The binder covered a largely nonpolar surface of strands, loops and a short helix on its target, an anaphase-promoting complex subunit 4 WD40 domain-containing protein from Mesorhizobium. Every structure and every verdict on binding was computed, not measured.

Target sequence: MAAPTSSPGFHRPVRTVCWSQPANALFASGAFRIAGWSMTAPPFDGETSGALETGRAGLVLVEAVAAHPEKRLIAAGYANGRITIAQIGARDELLVRPLGSAVTALAWSGDGRHLAMGSVDGTAAIVTFPAQMFK

Starting minibinder, 63 residues: MIEPKRKYKDGSIEVKIGNNKPFYISKDSESPDGSIIRYKVIDLDTKEVYYMVITIFKPKKNN

Computed backbone of the complex, before any changes:
């Protein structure tokens, strides 16, 4: 299902979407939380069926999302520069980058060991995780 | 942190991630120019110590 669309006429960042194969679920940026929907129980009338509570709602827009290639994890980058990792369907989050320049891009390496990130100020970073952290 | 399981006064945290494994994470070291930041990660079940590394690349166009 399509991610929330950008509104015409507004100066908004391009929204991102990603697919989590392990969770059979779609995730999107553009809301005040990680927005996710399970395709195992997809939305129907009412549009709340299948919605996944992932991470926490807040006051800052999610600008980028990236699904871990093998685990039920979503990385999220925020307009205030925060980058978090959340287990899909759970509210707990790991903060991997505090406040900073707004996040514009996130991507996991194919082996899921690295998370690459880009920011509005041109800064890029790579977080390398111990493999045992995601088992 | 939005919802750590526990947050300590020194800024370190305790979280559960993956299969509900609890981890203690704290900043360990930082290179002099700030381009490499290392975090100690302790598996609280096994007490094994691991490291998470953040490598930062800044383009020359920053004035």
């Amino acid at each position: 299902m399509a991610a929330p669309t950008s509104s015409p006429g507004f100066h908004r960042p391009v929204r991102t979407v990603c697919w989590s194969q392990p969770a059979n679920a779609l995730f999107a940026s553009g809301a005040f939380r990680i927005a996710g929907w399970s395709m195992t129980a997809p939305p129907f009338d009412g549009e709340t069926s299948g919605a996944l509570e992932t991470g926490r709602a807040g006051l800052v827009l999610v600008e980028a999302v990236a699904a871990h290639p093998e685990k039920r994890l979503i990385a999220a980058g925020y307009a205030n520069g925060r980058i978090t990792i959340a287990q899909i369907g759970a509210r707990d989050e790991l903060l991997v980058r505090p406040l900073g320049s707004a996040v514009t891009a996130l991507a996991w390496s194919g082996d899921g060991r690295h998370l690459a990130m880009g920011s509005v100020d041109g800064t890029a970073a790579i977080v390398t995780f111990p493999a045992q952290m995601f088992k | 942190m939005i919802e750590p399981k526990r947050k300590y006064k020194d800024g370190s945290i305790e979280v559960k991630i993956g299969n509900n494994k609890p981890f203690y994470i704290s900043k360990d070291s930082e290179s002099p120019d700030g381009s490499i930041i290392r975090y100690k990660v302790i598996d609280l079940d096994t007490k094994e110590v691991y490291y998470m590394v953040i490598t930062i690349f800044k383009p020359k166009k920053n004035n």

In the starting design, the binder's fifth strand paired with a target strand, its Val53, Thr55 and Phe57 making backbone hydrogen bonds with target Thr128, Ile126 and Ala124, respectively. Binder Val15, Ile17 and Ile25 gathered around target Leu94, while binder Phe23 and Tyr50 lay against the helix. Near the binder's N-terminus, Ile2 touched target Arg82 and Glu3 formed a salt bridge with target Arg56. Each variant was made from the best design so far, called the parent sequence.

## Variant 1: Y50L+M52I

Y50L+M52I was expected to leave the strength of the complex about unchanged. On the binder's fifth strand, Leu50 met target Pro130 and Gln132 as tyrosine had, while Ile52 kept target Phe129 and exchanged Val127 for Met133. This patch appeared to accept more than one hydrophobic shape. Neither change was kept.

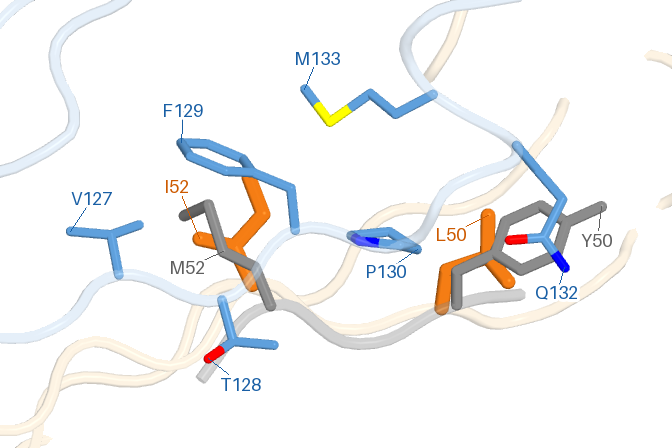
Y50L+M52I is shown near target Val127, Phe129, Pro130, Gln132 and Met133, with old side chains gray, new ones orange and target residues blue. Dashes in these pictures mark polar contacts in a single prediction; a bond that most other predictions lack is treated as absent in the text.

## Variant 2: P4I

Relative to the parent sequence, P4I was predicted to bind better. Pro4, in the binder's first strand, had made no lasting contact, whereas Ile4 rested against target Asp92 and hydrogen-bonded to it through the backbone. The binder shifted, bringing Ile2 onto target Ile85 and Ala86 and giving the Met1 backbone a hydrogen bond to target Gln87. Both the new side chain and the backbone NH, which proline lacks, may have helped. P4I was carried forward.

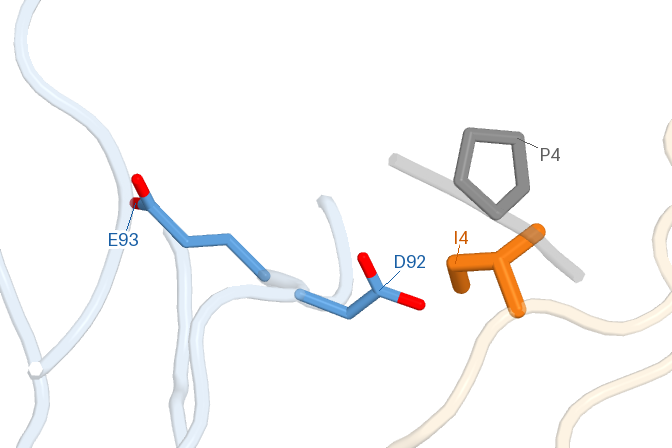
P4I is shown beside target Asp92 and Glu93.

## Variant 3: I2Q

With I2Q in place, modelled binding was far weaker than for the parent sequence. Ile2, in the binder's N-terminal loop, had nestled among target Leu73, Ile85, Ala86 and Gln87, but Gln2 found no stable partner. The binder moved, and its Met1 and Ile4 lost their hydrogen bonds to the target. A longer, flexible side chain probably fitted this site poorly. The change was dropped.

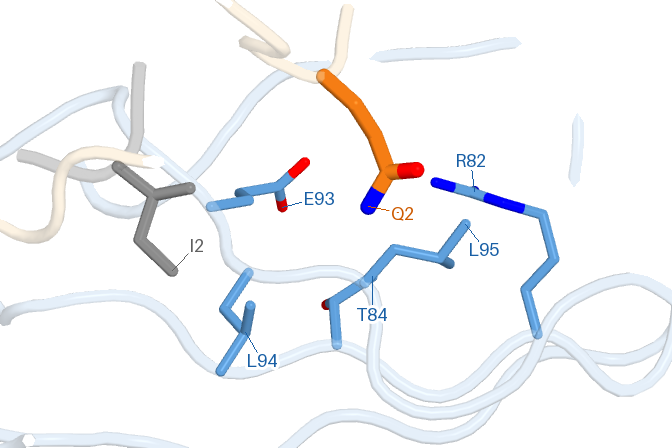
I2Q is shown near target Arg82, Thr84 and Leu94, with the old binder laid onto the new pose.

## Variant 4: M1Y

M1Y was expected to weaken the complex. At the binder's N-terminus, Tyr1 preserved methionine's backbone hydrogen bond to target Gln87 and added packing against Gln87 and Ala90. Binder Ile2 also reached target Asp92 and Leu94. These gains did not explain the poorer result, and Met1 was retained.

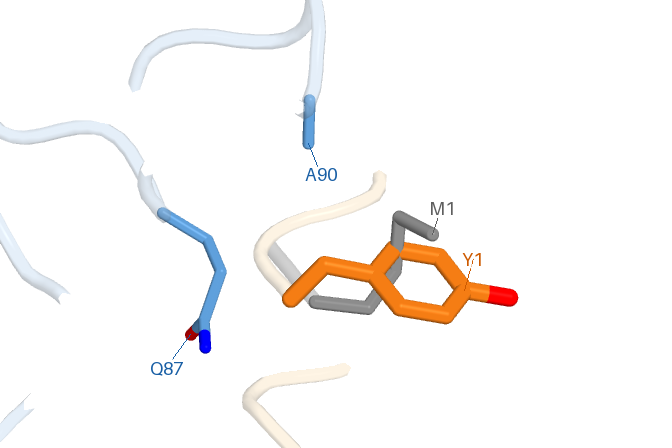
M1Y is shown with target Gln87 and Ala90.

## Variant 5: V15R

Compared with the parent sequence, V15R was predicted to bind far worse. Val15, in the binder's second strand, had only grazed target Leu94, and Arg15 made no persistent contact. The binder shifted, losing the Met1 hydrogen bond to target Gln87 and the packing of Ile2 on target Ile85 and Ala86. A long, charged side chain was probably hard to accommodate beside this nonpolar patch. Valine stayed.

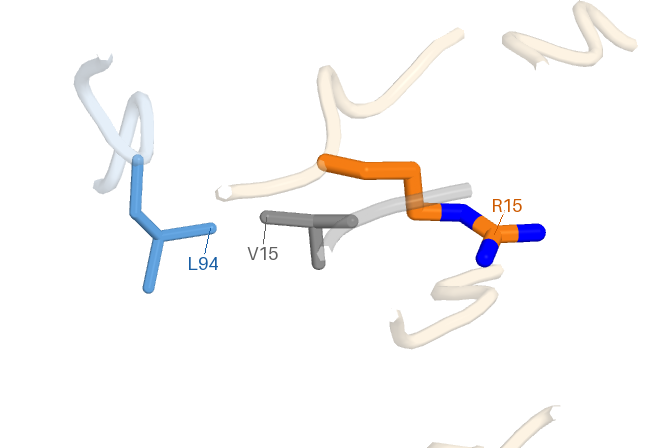
V15R is shown next to target Leu94.

## Variant 6: M1L+I4T

With M1L+I4T, computed binding was weaker than for the parent sequence. Binder Leu1 only brushed target Gln87 and Ala90, without the earlier backbone hydrogen bond, and Thr4 lost both the packing and the hydrogen bond with target Asp92. Threonine also has a backbone NH, so that group alone seemed insufficient to hold position 4 in place. The effects of the two changes could not be separated, and neither was kept.

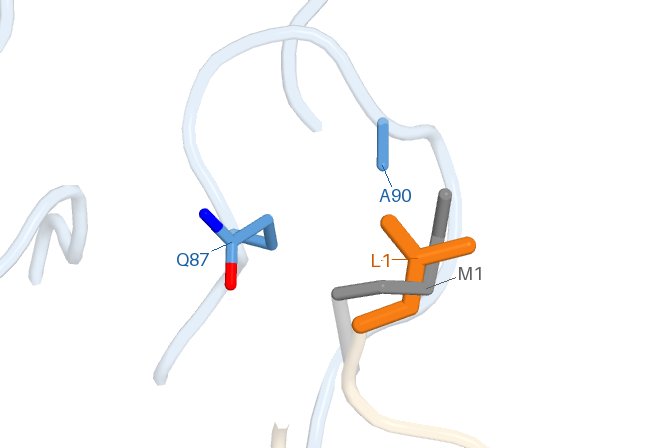
M1L is shown beside target Gln87 and Ala90.

## Variant 7: V53I

V53I was expected to leave the complex about as strong as before. In the binder's fifth strand, Ile53 paired with target Thr128 just as valine had. The interaction ran between backbones, which probably explained why a slightly larger, equally strand-friendly residue made little difference. The parent sequence stood.

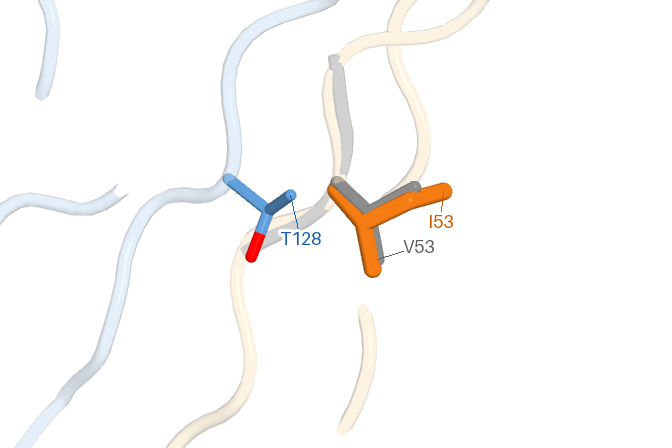
V53I is shown with target Thr128.

## Variant 8: T55S

Relative to the parent sequence, T55S was predicted to bind about equally well. Farther along the same binder strand, Ser55 maintained the backbone pairing with target Ile126. Threonine's extra methyl group apparently contributed little to the interface. The change was not adopted.

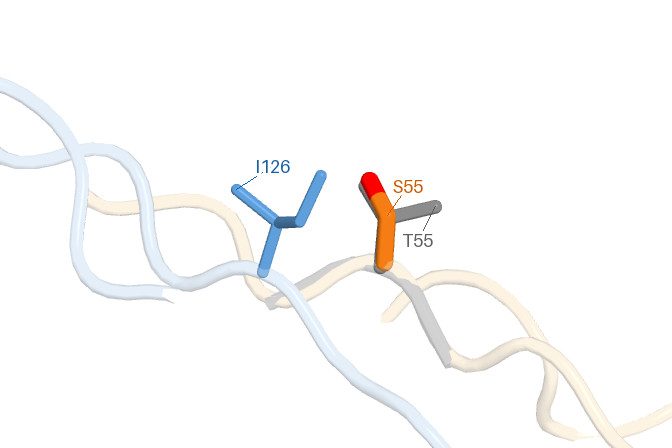
T55S is shown with target Ile126.

## Variant 9: F23L

With F23L in place, modelled binding was about the same as for the parent sequence. Leu23, in the binder's third strand, lay against target Met133 as phenylalanine had, and binder Met52 also reached that residue. A flexible methionine can suit either nonpolar partner, so the ring seemed dispensable. Phe23 nevertheless remained.

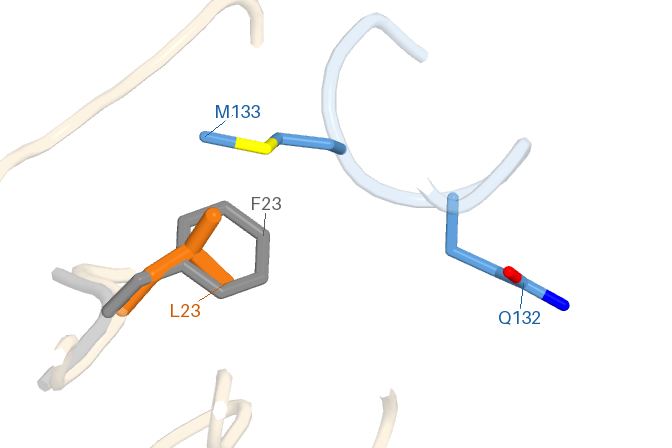
F23L is shown near target Gln132 and Met133.

## Variant 10: I2G+N20A

I2G+N20A was expected to weaken the complex greatly. Binder Gly2 gave up the contacts with target Leu73, Ile85, Ala86 and Gln87, and its neighbours Met1 and Ile4 lost their hydrogen bonds to the target. In another binder loop, Ala20 lost asparagine's faint contact with target Gln132 and Lys135. Glycine, flexible and without a side chain, plausibly loosened the N-terminus, although it was not tested alone. Both changes were discarded.

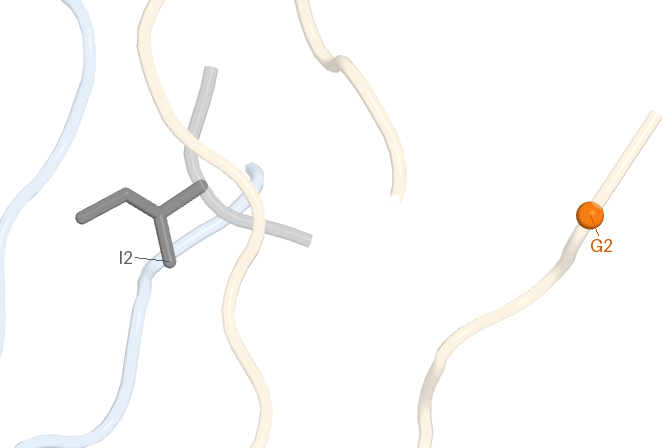
I2G is shown with the old binder laid onto the new pose and no target residue close enough to draw.

## Variant 11: I2T+I13V

Compared with the parent sequence, I2T+I13V was predicted to bind better. Binder Thr2 traded isoleucine's broad packing for a focused hold on target Gln87, with hydrogen bonds from its own backbone and from its hydroxyl to the target backbone. Binder Met1 gained contact with target Gly89, and Ile4 with target Leu94. In the binder's second strand, Val13 skimmed Leu94 as isoleucine had. The contacts suggested a benefit from threonine's branched shape and hydroxyl, but neither change was isolated. Both were carried forward.

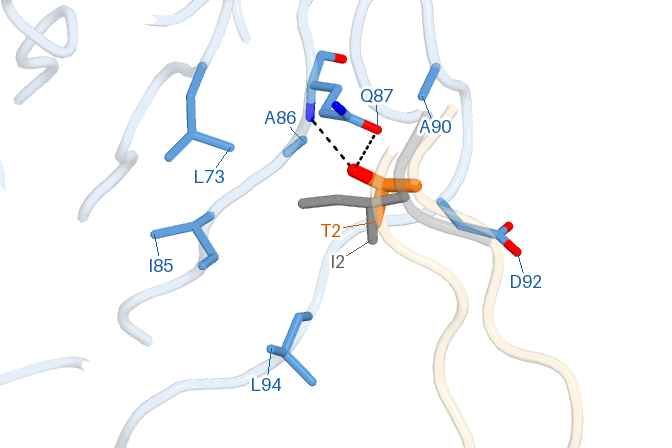
I2T is shown among target Leu73, Ile85, Ala86, Gln87 and Asp92.

## Variant 12: M52R+K58E

With M52R+K58E, computed binding was far weaker than for the parent sequence. Met52, in the binder's fifth strand, had covered target Val127 and Phe129, and Lys58, in the following loop, had lightly touched target Thr123. The variant could not be placed reliably, so its contacts were unknown. A charge forced onto a hydrophobic patch was a plausible cause, though the charge reversal at position 58 may have contributed. Neither change was kept.

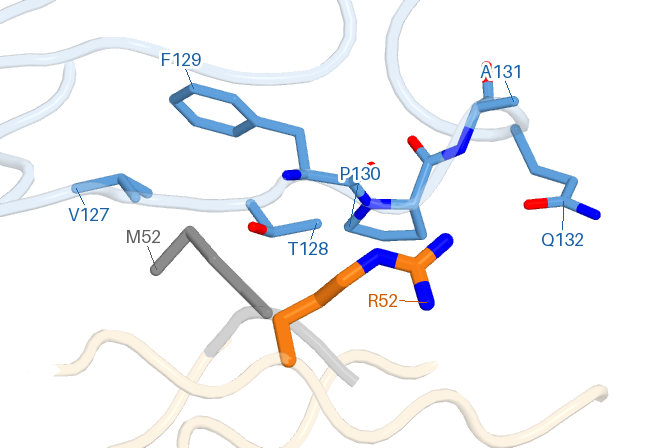
M52R is shown near target Val127, Phe129 and Pro130, with the variant laid onto the earlier design's pose.

## Variant 13: T2N+I37K

T2N+I37K was expected to weaken the complex severely. Binder Asn2 lost threonine's hydrogen bonds with target Gln87 and sat only loosely in the site. Binder Met1 slipped off target Gly89 and Ala90, and Ile4 stopped packing against target Asp92. Position 37, in the binder's fourth strand, had no regular contact before or after. Polarity alone thus seemed insufficient at position 2, although an effect of the lysine could not be excluded. The parent sequence was retained.

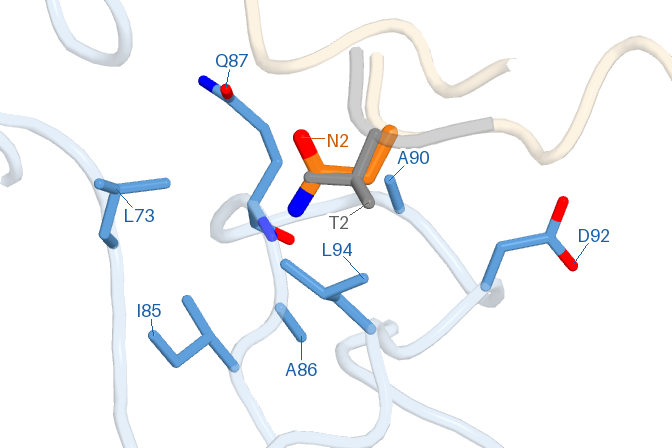
T2N is shown among target Leu73, Gln87, Ala90 and Asp92.

## Variant 14: I25W+K58A

Relative to the parent sequence, I25W+K58A was predicted to bind worse. Trp25, in the binder's third strand, kept isoleucine's contact with target Leu94 and extended to Met133, while binder Ala58 lost a marginal contact with target Thr123. The contacts gave no clear explanation, and either the bulky ring or the missing lysine could have mattered. Both changes were dropped.

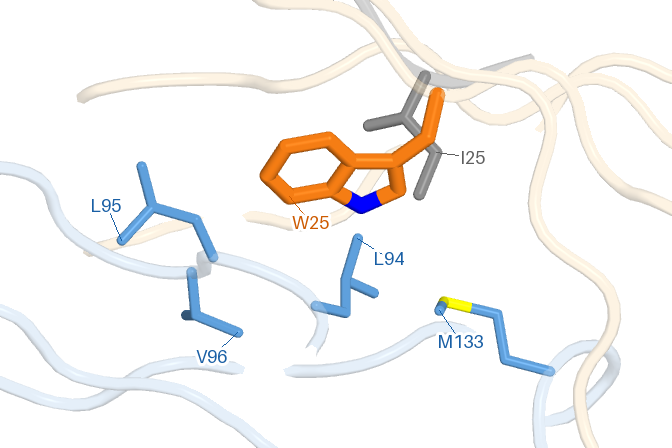
I25W is shown with target Leu94, Leu95, Val96 and Met133.

## Variant 15: T2Y+I56E

With T2Y+I56E in place, modelled binding was much weaker than for the parent sequence. Binder Tyr2 spread over target Leu73, Ile85, Ala86, Gln87 and Leu94, its hydroxyl bonding to the backbone of Leu94 where threonine's had bonded to that of Gln87. Binder Met1 lost target Gly89 and Ala90. In the binder's fifth strand, Ile56 had skirted target Thr123 to Ala125, whereas Glu56 pressed on Thr123 and formed a salt bridge with target Arg97. Displacing Met1 or partly burying a charge may have outweighed the new contacts. Neither change was adopted.

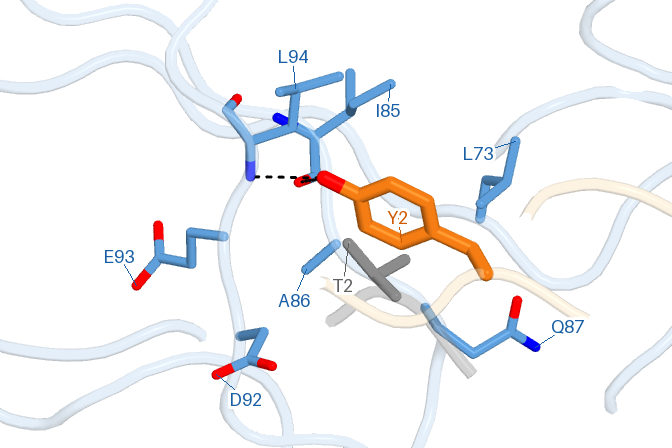
T2Y is shown among target Leu73, Ile85, Ala86, Gln87 and Leu94.

## Variant 16: P22E

P22E was expected to strengthen the complex. Neither proline nor glutamate at this position in the binder's third strand made steady contact with the target. Elsewhere, binder Thr2 gained packing against target Ala86 and Asp92, and binder Ile17 against target Ile85. The benefit was probably indirect, perhaps because removing a proline allowed a more regular strand. P22E was carried forward.

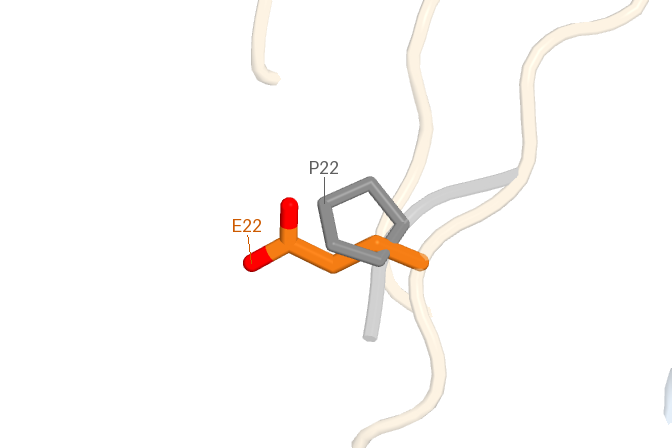
P22E is shown with no target residue near enough to draw.

## Variant 17: I4L+V53F

Compared with the parent sequence, I4L+V53F was predicted to bind far worse. Binder Ile4 had lain across target Asp92, Glu93 and Leu94, but Leu4 scarcely reached Asp92 and lost the backbone hydrogen bond to it. Binder Met1 and Thr2 also lost packing, whereas Phe53 kept the backbone pairing with target Thr128. The losses pointed toward the altered branching at position 4, though the bulk of Phe53 could have shared the blame. Both changes were discarded.

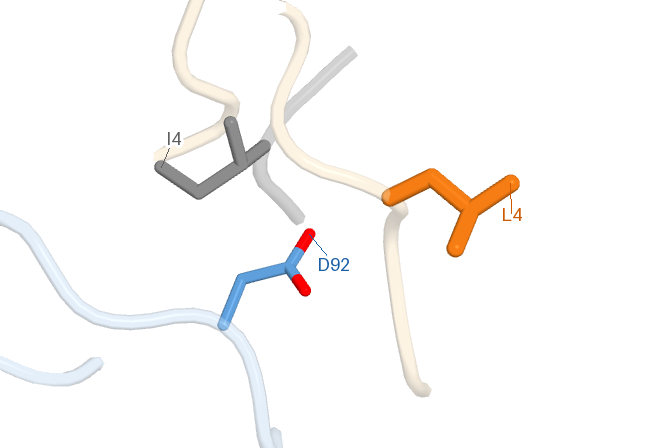
I4L is shown beside target Asp92, with the old binder laid onto the new pose.

## The final design and what the target favors

The best design was variant 16, which carried I2T+P4I+I13V+P22E relative to the start. It was predicted to bind far better than the starting design, and its interface was modelled with confidence.

Final sequence: MTEIKRKYKDGSVEVKIGNNKEFYISKDSESPDGSIIRYKVIDLDTKEVYYMVITIFKPKKNN

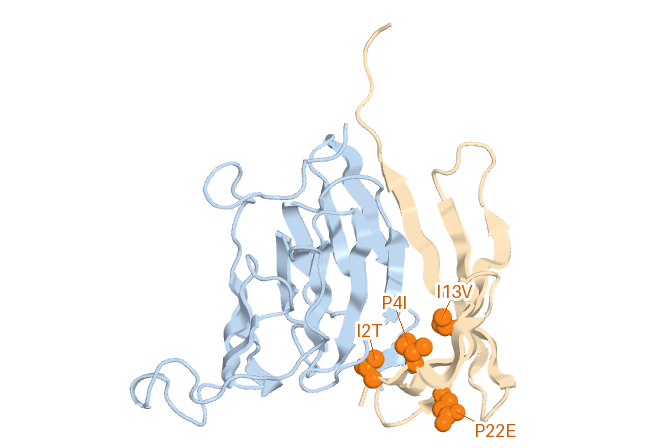
The whole final complex is shown with the target pale blue, the binder pale orange and the side chains that differ from the start as orange spheres.

The predictions favored a binder whose N-terminus was anchored along the target from Gln87 to Leu94. Binder position 2 did best with a compact, beta-branched residue, either isoleucine or, in the best design, a threonine hydrogen-bonded to target Gln87. Isoleucine was preferred at binder position 4 and methionine at position 1. Away from the interface, glutamate was favored over proline at binder position 22.

The other anchor was the backbone pairing of binder positions 53, 55 and 57 with the target strand, where conservative changes at 53 and 55 were neutral. Nonpolar side chains completed the interface, with binder Val15 and Ile25 on target Leu94, Ile17 on target Ile85, Phe23 on target Met133, and Met52 on target Val127 and Phe129. Binder positions 23, 50 and 52 tolerated the hydrophobic substitutes tried.

The predictions argued most directly against glutamine at binder position 2, arginine at 15 and tyrosine at 1. On the less certain evidence of paired changes, they also disfavored glycine, asparagine or tyrosine at 2, threonine or leucine at 4, tryptophan at 25 and arginine at 52. Variants that added contacts through larger aromatic residues were all predicted to bind worse, so fit appeared to matter more than bulk.